# Antibody substitutions against a DUF2750 domain-containing protein

The target is a DUF2750 domain-containing protein from Alteromonadaceae: MTQTFSDLIAMDAEQRAEYTFTALLSQGQLWGLTQKAVWAMLSAEGDACTPLFPDQQTAQHWSDVHFPGAKARAISLDELQNTLFSQWQPDEVMLMLFPVVREEDAIVVKIDEMQQAIAEEQAR

The starting antibody Fv, numbered sequentially along each chain: VH: QVQLVQSGAEVKKPGSSVKVSCKASGGTFRNLYISWVRQAPGQGLEWMGRIKIKSGTTNYAQKFQGRVTITADESTSTAYMELSSLRSEDTAVYYCASTDEEDKYTFNYFGIWGQGTMVTVSS VL: DIQMTQSPSSLSASVGDRVTITCRASQGFEWYGAWYQQKPGKAPKLLIYDFDNLYTGVPSRFSGSGSGTDFTFTISSLQPEDIATYYCQQKQNAVYTFGGGTKVEIK

Predicted structure:
């Protein structure tokens, strides 16, 4: 699926989450935010969340407003599943899928939920 | 701003247990992570463990695994640390410390500290 | 658990001197480095988070730098009220580790 940057950020939260999940499986990667090798974390009502994006442009655009100084960093599916989930799970870090500047909504999922969704799609 | 107030000093015999309390005020207790850090006289800081209040999930330093239990009571906004099988080397000041609910990196750092509770273990 | 090596263990300096303290973690990446000040009989105070960010209300003479396993803390011009013990701290996977501390005194 090829869509412009403007088309992507105009999607609603559910569409953005689905697009991001599809991008992970079809492209083999997502994009996160780092500053000095530290993953960007947000606190929301007692939970730590890290934002994840389908591409560099969407990640950097959001970061320039909400996390100035952070840089978009590609995360392969392998790195996500075999390294980052195990690093993040002890803090119960949640995954914020494709936030955008124009609104505060984004779908937030647990690591277990994301792992299960990935496994289900890979078994098809 | 969250404030943490701890229970008073205790004197304990070897082999017994101690339970120190940490009462939070001025914030939303459910949103806090509460850690326990001790300091023996003339020594450095030593992290013991943490509870995420919202989920009740605990994580402990390897050195204390099996001897420390951290709990919380949301109805009283109070966290507890219990250390069992006390020895003389457990004589220390015990601090509770919090990662704030509001700052985007606060669960990684201790911005809020209790006043400390002296626990003395002697025969 | 991660080990932290903090150096020096103590130092003496004159008012106005530049003071530098270092920490090294035994392993890892993705660290959340922090620095604390502790005065005798008091709880520690957070000074620096994420290697180089000043916590609220901290004077600008305090600074931090570094990334990964190497952390540096600097007092650009030592003041009498800076007599304290300083600790580095890192976090990985919900586990926190403090350095051994550096006692700073005025000559």
């Amino acid at each position: 699926m090829t869509q412009t940057f403007s088309d992507l950020i105009a999607m609603d939260a559910e569409q953005r989450a689905e697009y991001t999940f599809t991008a992970l499986l079809s492209q083999g990667q997502l994009w996160g935010l780092t500053q000095k090798a530290v993953w960007a974390m947000l606190s929301a009502e007692g939970d730590a969340c890290t934002p994840l994006f389908p591409d560099q442009q969407t990640a950097q655009h959001w970061s320039d407003v909400h996390f100035p100084g952070a840089k978009a960093r590609a995360i392969s599916l392998d790195e996500l599943q075999n390294t980052l989930f195990s690093q993040w799970q002890p803090d119960e870090v949640m995954l914020m899928l494709f936030p955008v500047v124009r609104e505060e909504d984004a779908i937030v999922v647990k690591i277990d939920e994301m792992q299960q969704a990935i496994a289900e799609e890979q078994a098809r | 701003q969250v404030q943490l107030v701890q229970s008073g000093a205790e004197v304990k015999k070897p082999g017994s247990s101690v339970k120190v309390s940490c009462k939070a005020s001025g914030g939303t207790f459910r949103n806090l992570y509460i850690s326990w850090v001790r300091q023996a006289p003339g020594q450095g800081l030593e992290w013991m463990g943490r509870i995420k209040i919202k989920s009740g999930t605990t994580n402990y330093a390897q050195k204390f695994q099996g001897r420390v239990t951290i709990t919380a009571d949301e109805s009283t906004s109070t966290a507890y640390m219990e250390l069992s099988s006390l020895r003389s080397e457990d004589t220390a000041v015990y601090y509770c410390a919090s990662t704030d609910e509001e700052d985007k990196y606060t669960f990684n750092y201790f911005g809020i500290w209790g006043q400390g509770t002296m626990v003395t273990v002697s025969s | 658990d991660i080990q932290m090596t903090q150096s020096p263990s103590s130092l003496s300096a004159s008012v106005g001197d530049r003071v530098t303290i270092t920490c090294r973690a035994s392993q890892g990446f993705e660290w959340y480095g922090a620095w604390y000040q502790q005065k005798p009989g008091k709880a520690p105070k957070l000074l620096i988070y994420d290697f180089d960010n000043l916590y609220t209300g901290v004077p600008s003479r305090f600074s931090g730098s570094g990334s990964g396993t190497d952390f540096t803390f600097t007092i650009s011009s030592l003041q009498p009220e800076d007599i304290a013990t300083y600790y580095c701290q890192q976090k990985q996977n919900a586990v926190y580790t403090f350095g051994g501390g550096t006692k700073v005194e005025i000559k």

Every structure here is predicted, and every effect on binding is a computed judgment of the modelled interface, not a measurement.

## Trial 1: heavy E101L and light N93Q

Heavy E101L and light N93Q together score above the starting design. In CDR-L3, light N93 rests against target P90; glutamine keeps that contact and, being one carbon longer, also reaches the backbone of target Q87 with a hydrogen bond. Heavy position 101, in CDR-H3, has no lasting contact with the target as either residue.

The new bond is a plausible explanation, but removing a negative charge from a binder facing an acidic surface could also help, and the trial cannot separate the two. Both substitutions are carried forward in the new parent, the design on which the next trial builds.

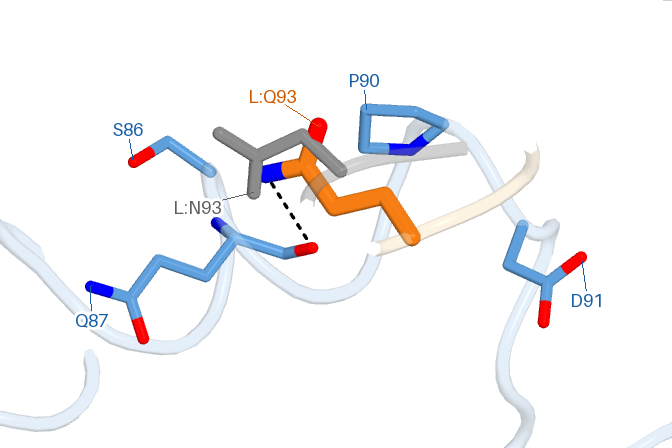
Light N93Q beside target S86, Q87, P90 and D91, with the old side chain in gray, the new one in orange and target residues in blue. Dashes in these pictures mark polar contacts in a single prediction; the text counts only contacts that most of the models share.

## Trial 2: heavy K52L

Predicted affinity is lower with heavy K52L. The CDR-H2 lysine lies along target D47 and forms salt bridges with both D47 and E92. Leucine touches E92 but has no charge to offer either carboxylate, and nearby heavy K54 and T57 lose some contact too. This acidic patch appears to need a positive partner, and the parent keeps its lysine.

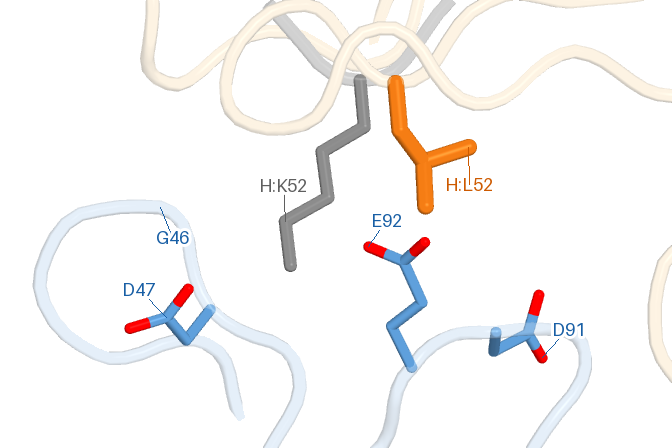
Heavy K52L with target G46, D47, D91 and E92.

## Trial 3: heavy Y33W and light A94G

The calculation disfavors heavy Y33W combined with light A94G. In CDR-H1, heavy Y33 hydrogen-bonds to the backbone of target A48, whereas tryptophan, which lacks the hydroxyl, leans on target D91 instead. In CDR-L3, light A94 sits against D91, and glycine only grazes it and P90. Either the lost bond or the missing methyl group could be responsible, and neither substitution is kept.

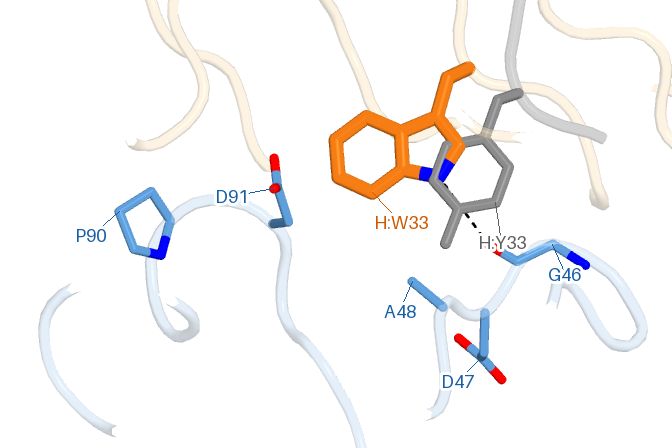
Heavy Y33W with target G46, D47, A48, P90 and D91.

## Trial 4: heavy F107V

Heavy F107V is favored by the calculation. At this CDR-H3 position, valine meets the same target residues as phenylalanine: M41, L42, S43 and A48. Around it, heavy N31 gains a hydrogen bond to the backbone of target G46, and heavy K104 gives up a hydrogen bond to S43 while settling against that residue.

A compact hydrophobic side chain seems sufficient for this largely nonpolar patch, and shedding the ring may let the neighboring loops fit better. The design with heavy V107 becomes the parent.

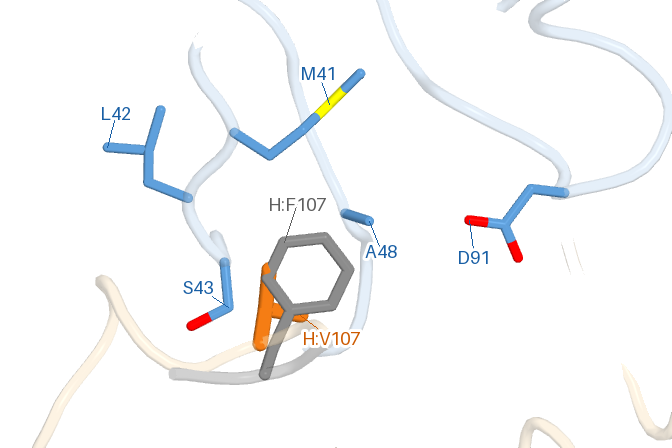
Heavy F107V with target M41, L42, S43, A48 and D91.

## Trial 5: heavy N31E

Heavy N31E scores far below the parent. The CDR-H1 asparagine lies against target E45 and G46 and hydrogen-bonds to the G46 backbone. Glutamate still touches both but loses the bond, and it brings a negative charge to an acidic loop, where repulsion is likely.

The antibody also moves on the target. Heavy Y33 switches its hydrogen bond from the backbone of target A48 to that of D91, heavy R50 bonds to the backbone of target P90, and heavy K52 leans toward target E92 and away from D47. The parent is unchanged.

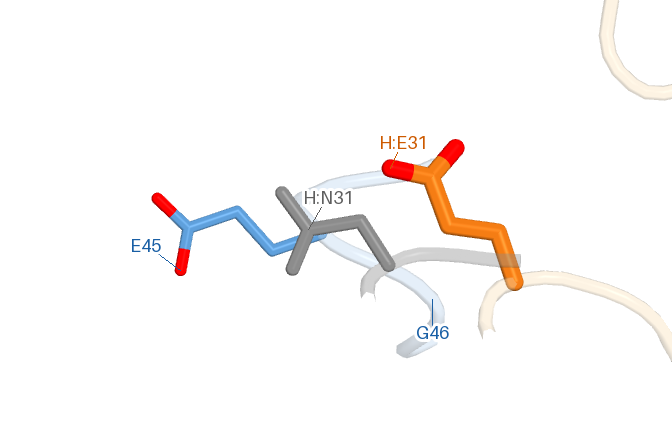
Heavy N31E with target E45 and G46.

## Trial 6: light F51A

With light F51A, predicted affinity is much lower. The CDR-L2 phenylalanine lies against target K36, whose long aliphatic stem can suit an aromatic face. Alanine makes no sustained contact, and the antibody slips into a new position with the same heavy-chain rearrangement as in trial 5. A light-chain substitution thus alters heavy-chain contacts, which suggests that the ring helps set the orientation of the whole Fv. Phenylalanine stays.

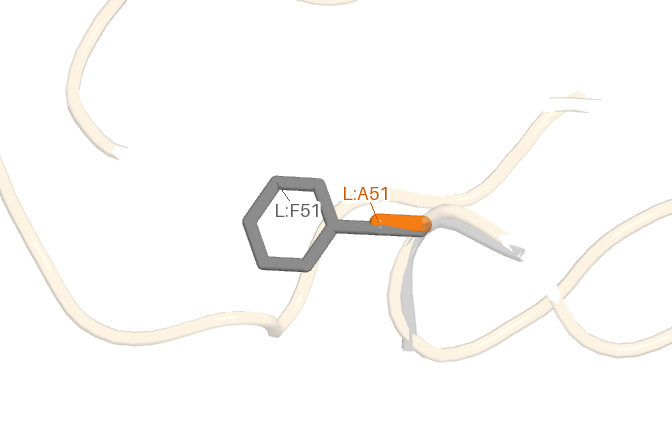
Light F51A, with the old binder overlaid on the new pose and no target residue near enough to draw.

## Trial 7: heavy K104Q

The calculation strongly disfavors heavy K104Q. This CDR-H3 lysine lies along target L42 and S43, pairs its backbone with that of S43, and forms a salt bridge with target E104. Glutamine holds none of these contacts, the antibody is displaced, and heavy Y105 loses its hydrogen bond to target H66.

Glutamine could in principle make the same backbone bond, so the lysine's charge and reach probably help keep the loop in place. The substitution is dropped.

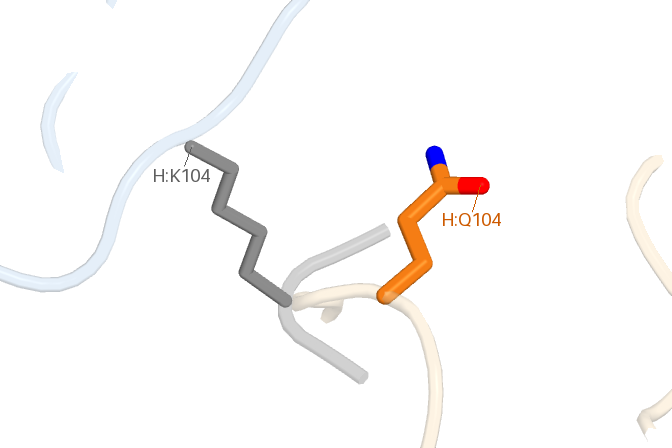
Heavy K104Q, with the old binder overlaid on the new pose and no target residue close enough to show.

## Trial 8: light D50L

Light D50L scores about level with the parent. The CDR-L2 aspartate only brushes target K36, and leucine rests against target Q35 instead. Trading a marginal contact for a new one on a polar neighbor seems to matter little here, and the parent retains aspartate.

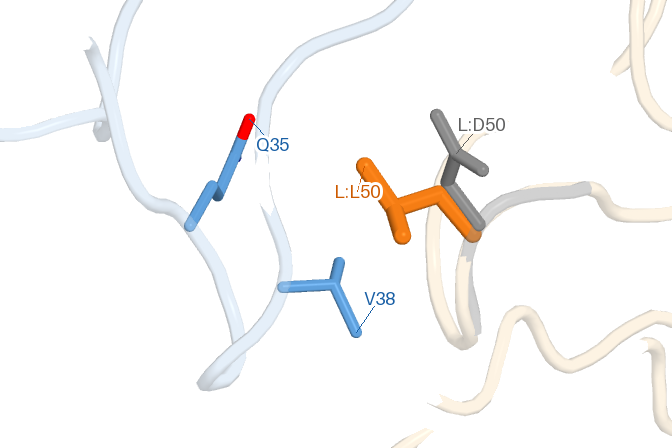
Light D50L with target Q35 and V38.

## Trial 9: heavy K54H

Heavy K54H leaves predicted affinity far lower than the parent's. In CDR-H2, lysine hydrogen-bonds to the backbone of target E45, runs along G46 and D47, and forms a salt bridge with D47. Histidine preserves the E45 bond and the G46 contact but lets go of D47. The binding pose changes, and heavy N31 no longer lies against E45 and G46.

Histidine is shorter and mostly uncharged at neutral pH, so the missing charge pair is the likely cause. Lysine remains.

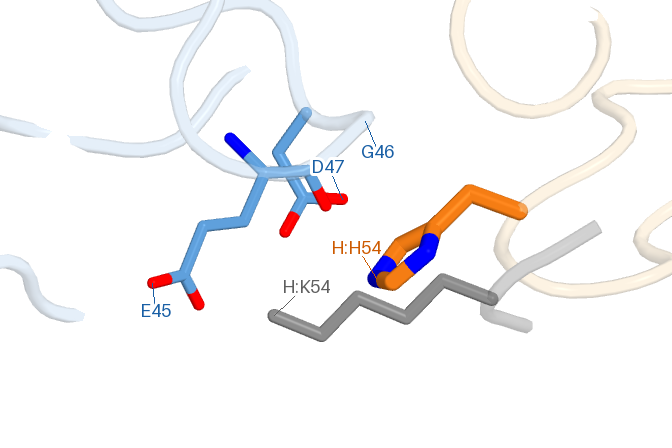
Heavy K54H with target E45, G46 and D47.

## Trial 10: heavy N31D and light Q93L

Together, heavy N31D and light Q93L score below the parent. Aspartate keeps the hydrogen bond to the backbone of target G46 but loses contact with E45, as might be expected between like charges. Leucine touches target Q87 and P90, yet its side chain cannot replace glutamine's hydrogen bond to the Q87 backbone. Both explanations fit earlier trials, but the cost cannot be assigned to either substitution alone. The pair is set aside.

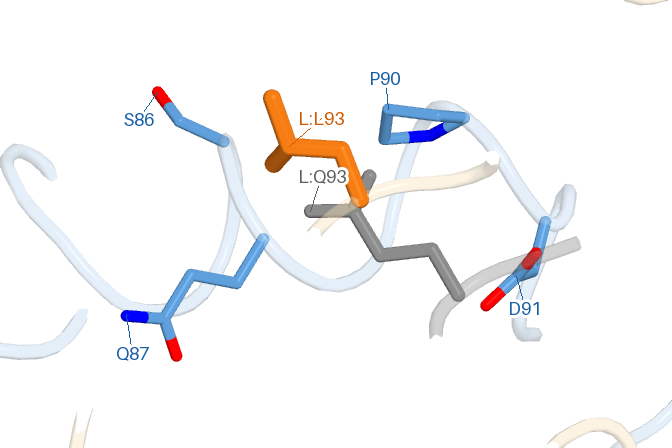
Light Q93L with target S86, Q87, P90 and D91.

## Trial 11: light F51V

Light F51V is heavily disfavored by the calculation. Like alanine, valine fails to maintain the phenylalanine's contact with target K36, and the antibody moves in much the same way. Hydrophobic character alone is apparently not enough without the ring's reach or flat face. The same exchange was favored at heavy position 107, where valine could still reach all its partners. The parent keeps light F51.

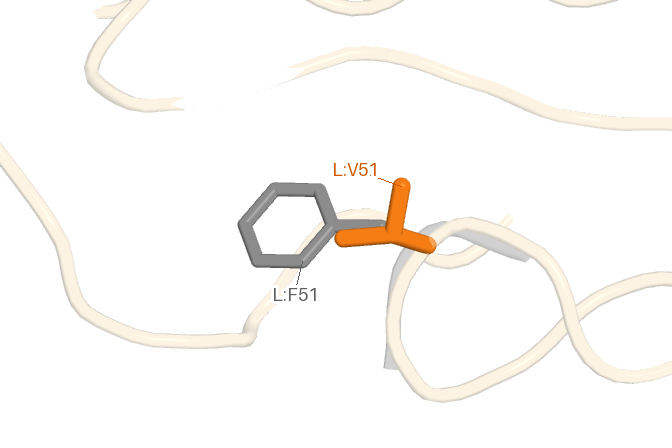
Light F51V, with the old binder superposed on the new pose and no target residue within drawing range.

## Trial 12: heavy K104L and heavy Y105L

Predicted affinity is much lower with heavy K104L and heavy Y105L. In the parent, the lysine engages target L42, S43 and E104, while the tyrosine lies against target L42, H66 and F67 and hydrogen-bonds to H66. Neither leucine stays in contact, and the antibody repositions.

Leucine can supply neither the charge nor the aromatic ring and hydroxyl. However, replacing the lysine alone was already very costly in trial 7, so the tyrosine's own contribution remains unknown. Both original residues stay.

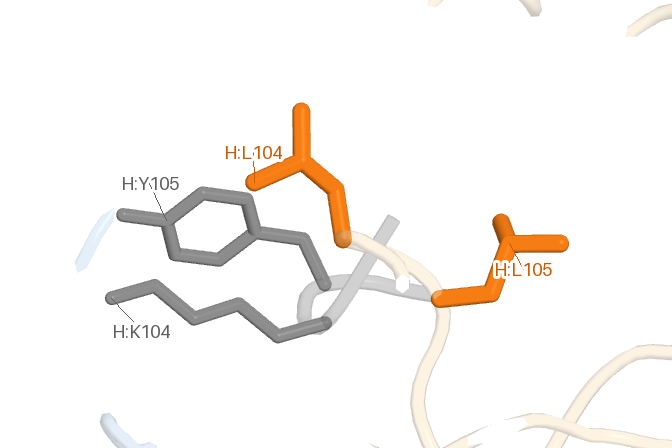
Heavy K104L and Y105L, with the old binder overlaid on the new pose and no target residue near enough to draw.

## Trial 13: light Y32T

Light Y32T scores far below the parent. The CDR-L1 tyrosine spreads across target V38, W39 and M41 and hydrogen-bonds to the W39 backbone. Threonine also carries a hydroxyl, but it is probably too short to reach this hydrophobic patch, and all those contacts disappear. Heavy Y33, R50 and K52 rearrange as in trial 5. Tyrosine is retained.

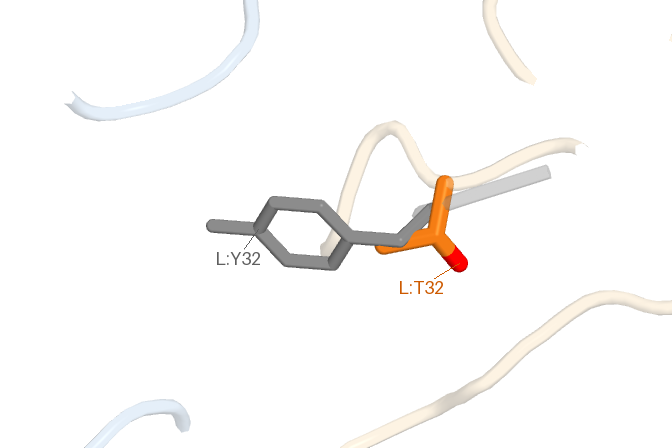
Light Y32T, with the old binder superposed on the new pose and no target residue close enough to show.

## Trial 14: heavy N31K

Predicted affinity is essentially unchanged by heavy N31K. Lysine still lies against target E45 and G46, and it exchanges the hydrogen bond to the G46 backbone for a salt bridge with E45. Glutamate lost that same bond and fared far worse, which suggests that the sign of the charge matters here. With no clear gain, the parent keeps asparagine.

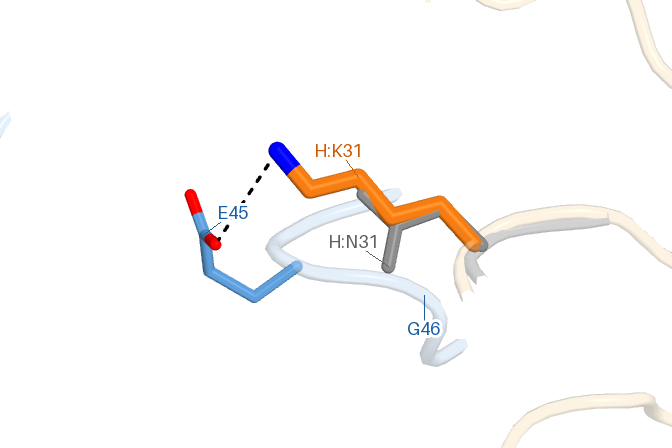
Heavy N31K with target E45 and G46.

## Trial 15: light D52S

The calculation is largely indifferent to light D52S. The CDR-L2 aspartate forms a salt bridge with target K36, while serine makes only glancing contact with Q35 and K36. The bridge thus appears dispensable, perhaps because water solvates these charges about as well as they satisfy each other. The parent stands.

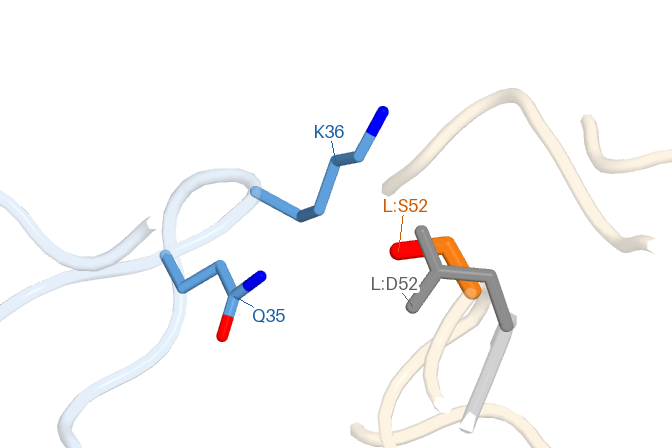
Light D52S with target Q35 and K36.

## Trial 16: light E30Y

Light E30Y is strongly disfavored by the calculation. The CDR-L1 glutamate only skims target A37, V38, W39 and Q87. Tyrosine settles against target W39, T83, L84 and Q87 and hydrogen-bonds to E79. These contacts do not explain the outcome, and they show that a fuller-looking interface need not score higher. The substitution is not kept.

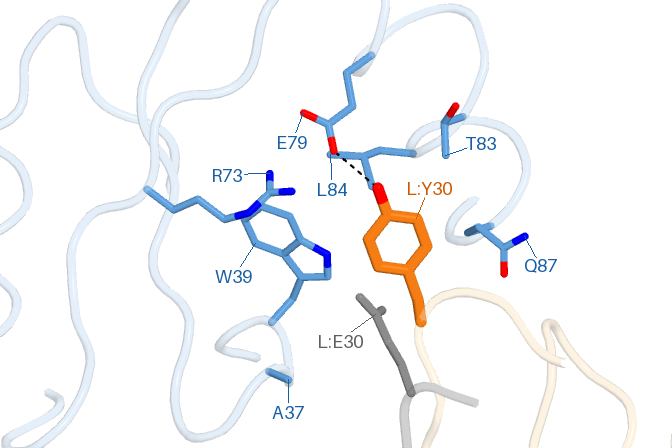
Light E30Y with target A37, W39, R73, E79, T83, L84 and Q87.

## The final design

The best design is the one from trial 4, carrying heavy E101L, heavy F107V and light N93Q. It scores far above the starting design, and its interface is predicted with confidence.

Its sequence: VH: QVQLVQSGAEVKKPGSSVKVSCKASGGTFRNLYISWVRQAPGQGLEWMGRIKIKSGTTNYAQKFQGRVTITADESTSTAYMELSSLRSEDTAVYYCASTDLEDKYTVNYFGIWGQGTMVTVSS VL: DIQMTQSPSSLSASVGDRVTITCRASQGFEWYGAWYQQKPGKAPKLLIYDFDNLYTGVPSRFSGSGSGTDFTFTISSLQPEDIATYYCQQKQQAVYTFGGGTKVEIK

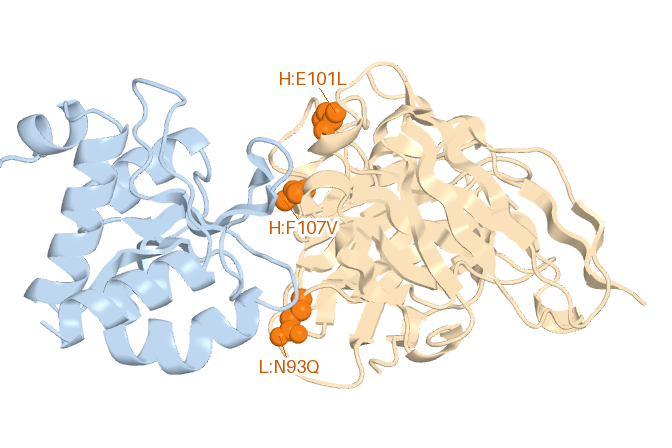
The whole final complex, with the target in pale blue, the binder in pale orange and side chains that differ from the start as orange spheres.

## What this target wants from a binder

The predictions favor positive charge facing the target's acidic residues: heavy K52 at D47 and E92, heavy K54 at D47, and heavy K104 at E104. At heavy position 31, beside target E45 and G46, asparagine and lysine do about equally well. Heavy R50 and light K91 pair with target D91, though neither was varied.

They also favor side chains sized to each site: aromatic rings at light Y32, over target V38, W39 and M41, and at light F51, against target K36, but a compact valine at heavy position 107. Heavy Y33, heavy Y105, light Q93 and light A94 are worth preserving, with the caveat that each was changed only alongside another substitution. Light positions 50 and 52 tolerate the replacements tried.

The calculation argues against neutralizing the three tested lysines, placing an acid at heavy position 31, shrinking light Y32 or F51, and putting tyrosine at light position 30.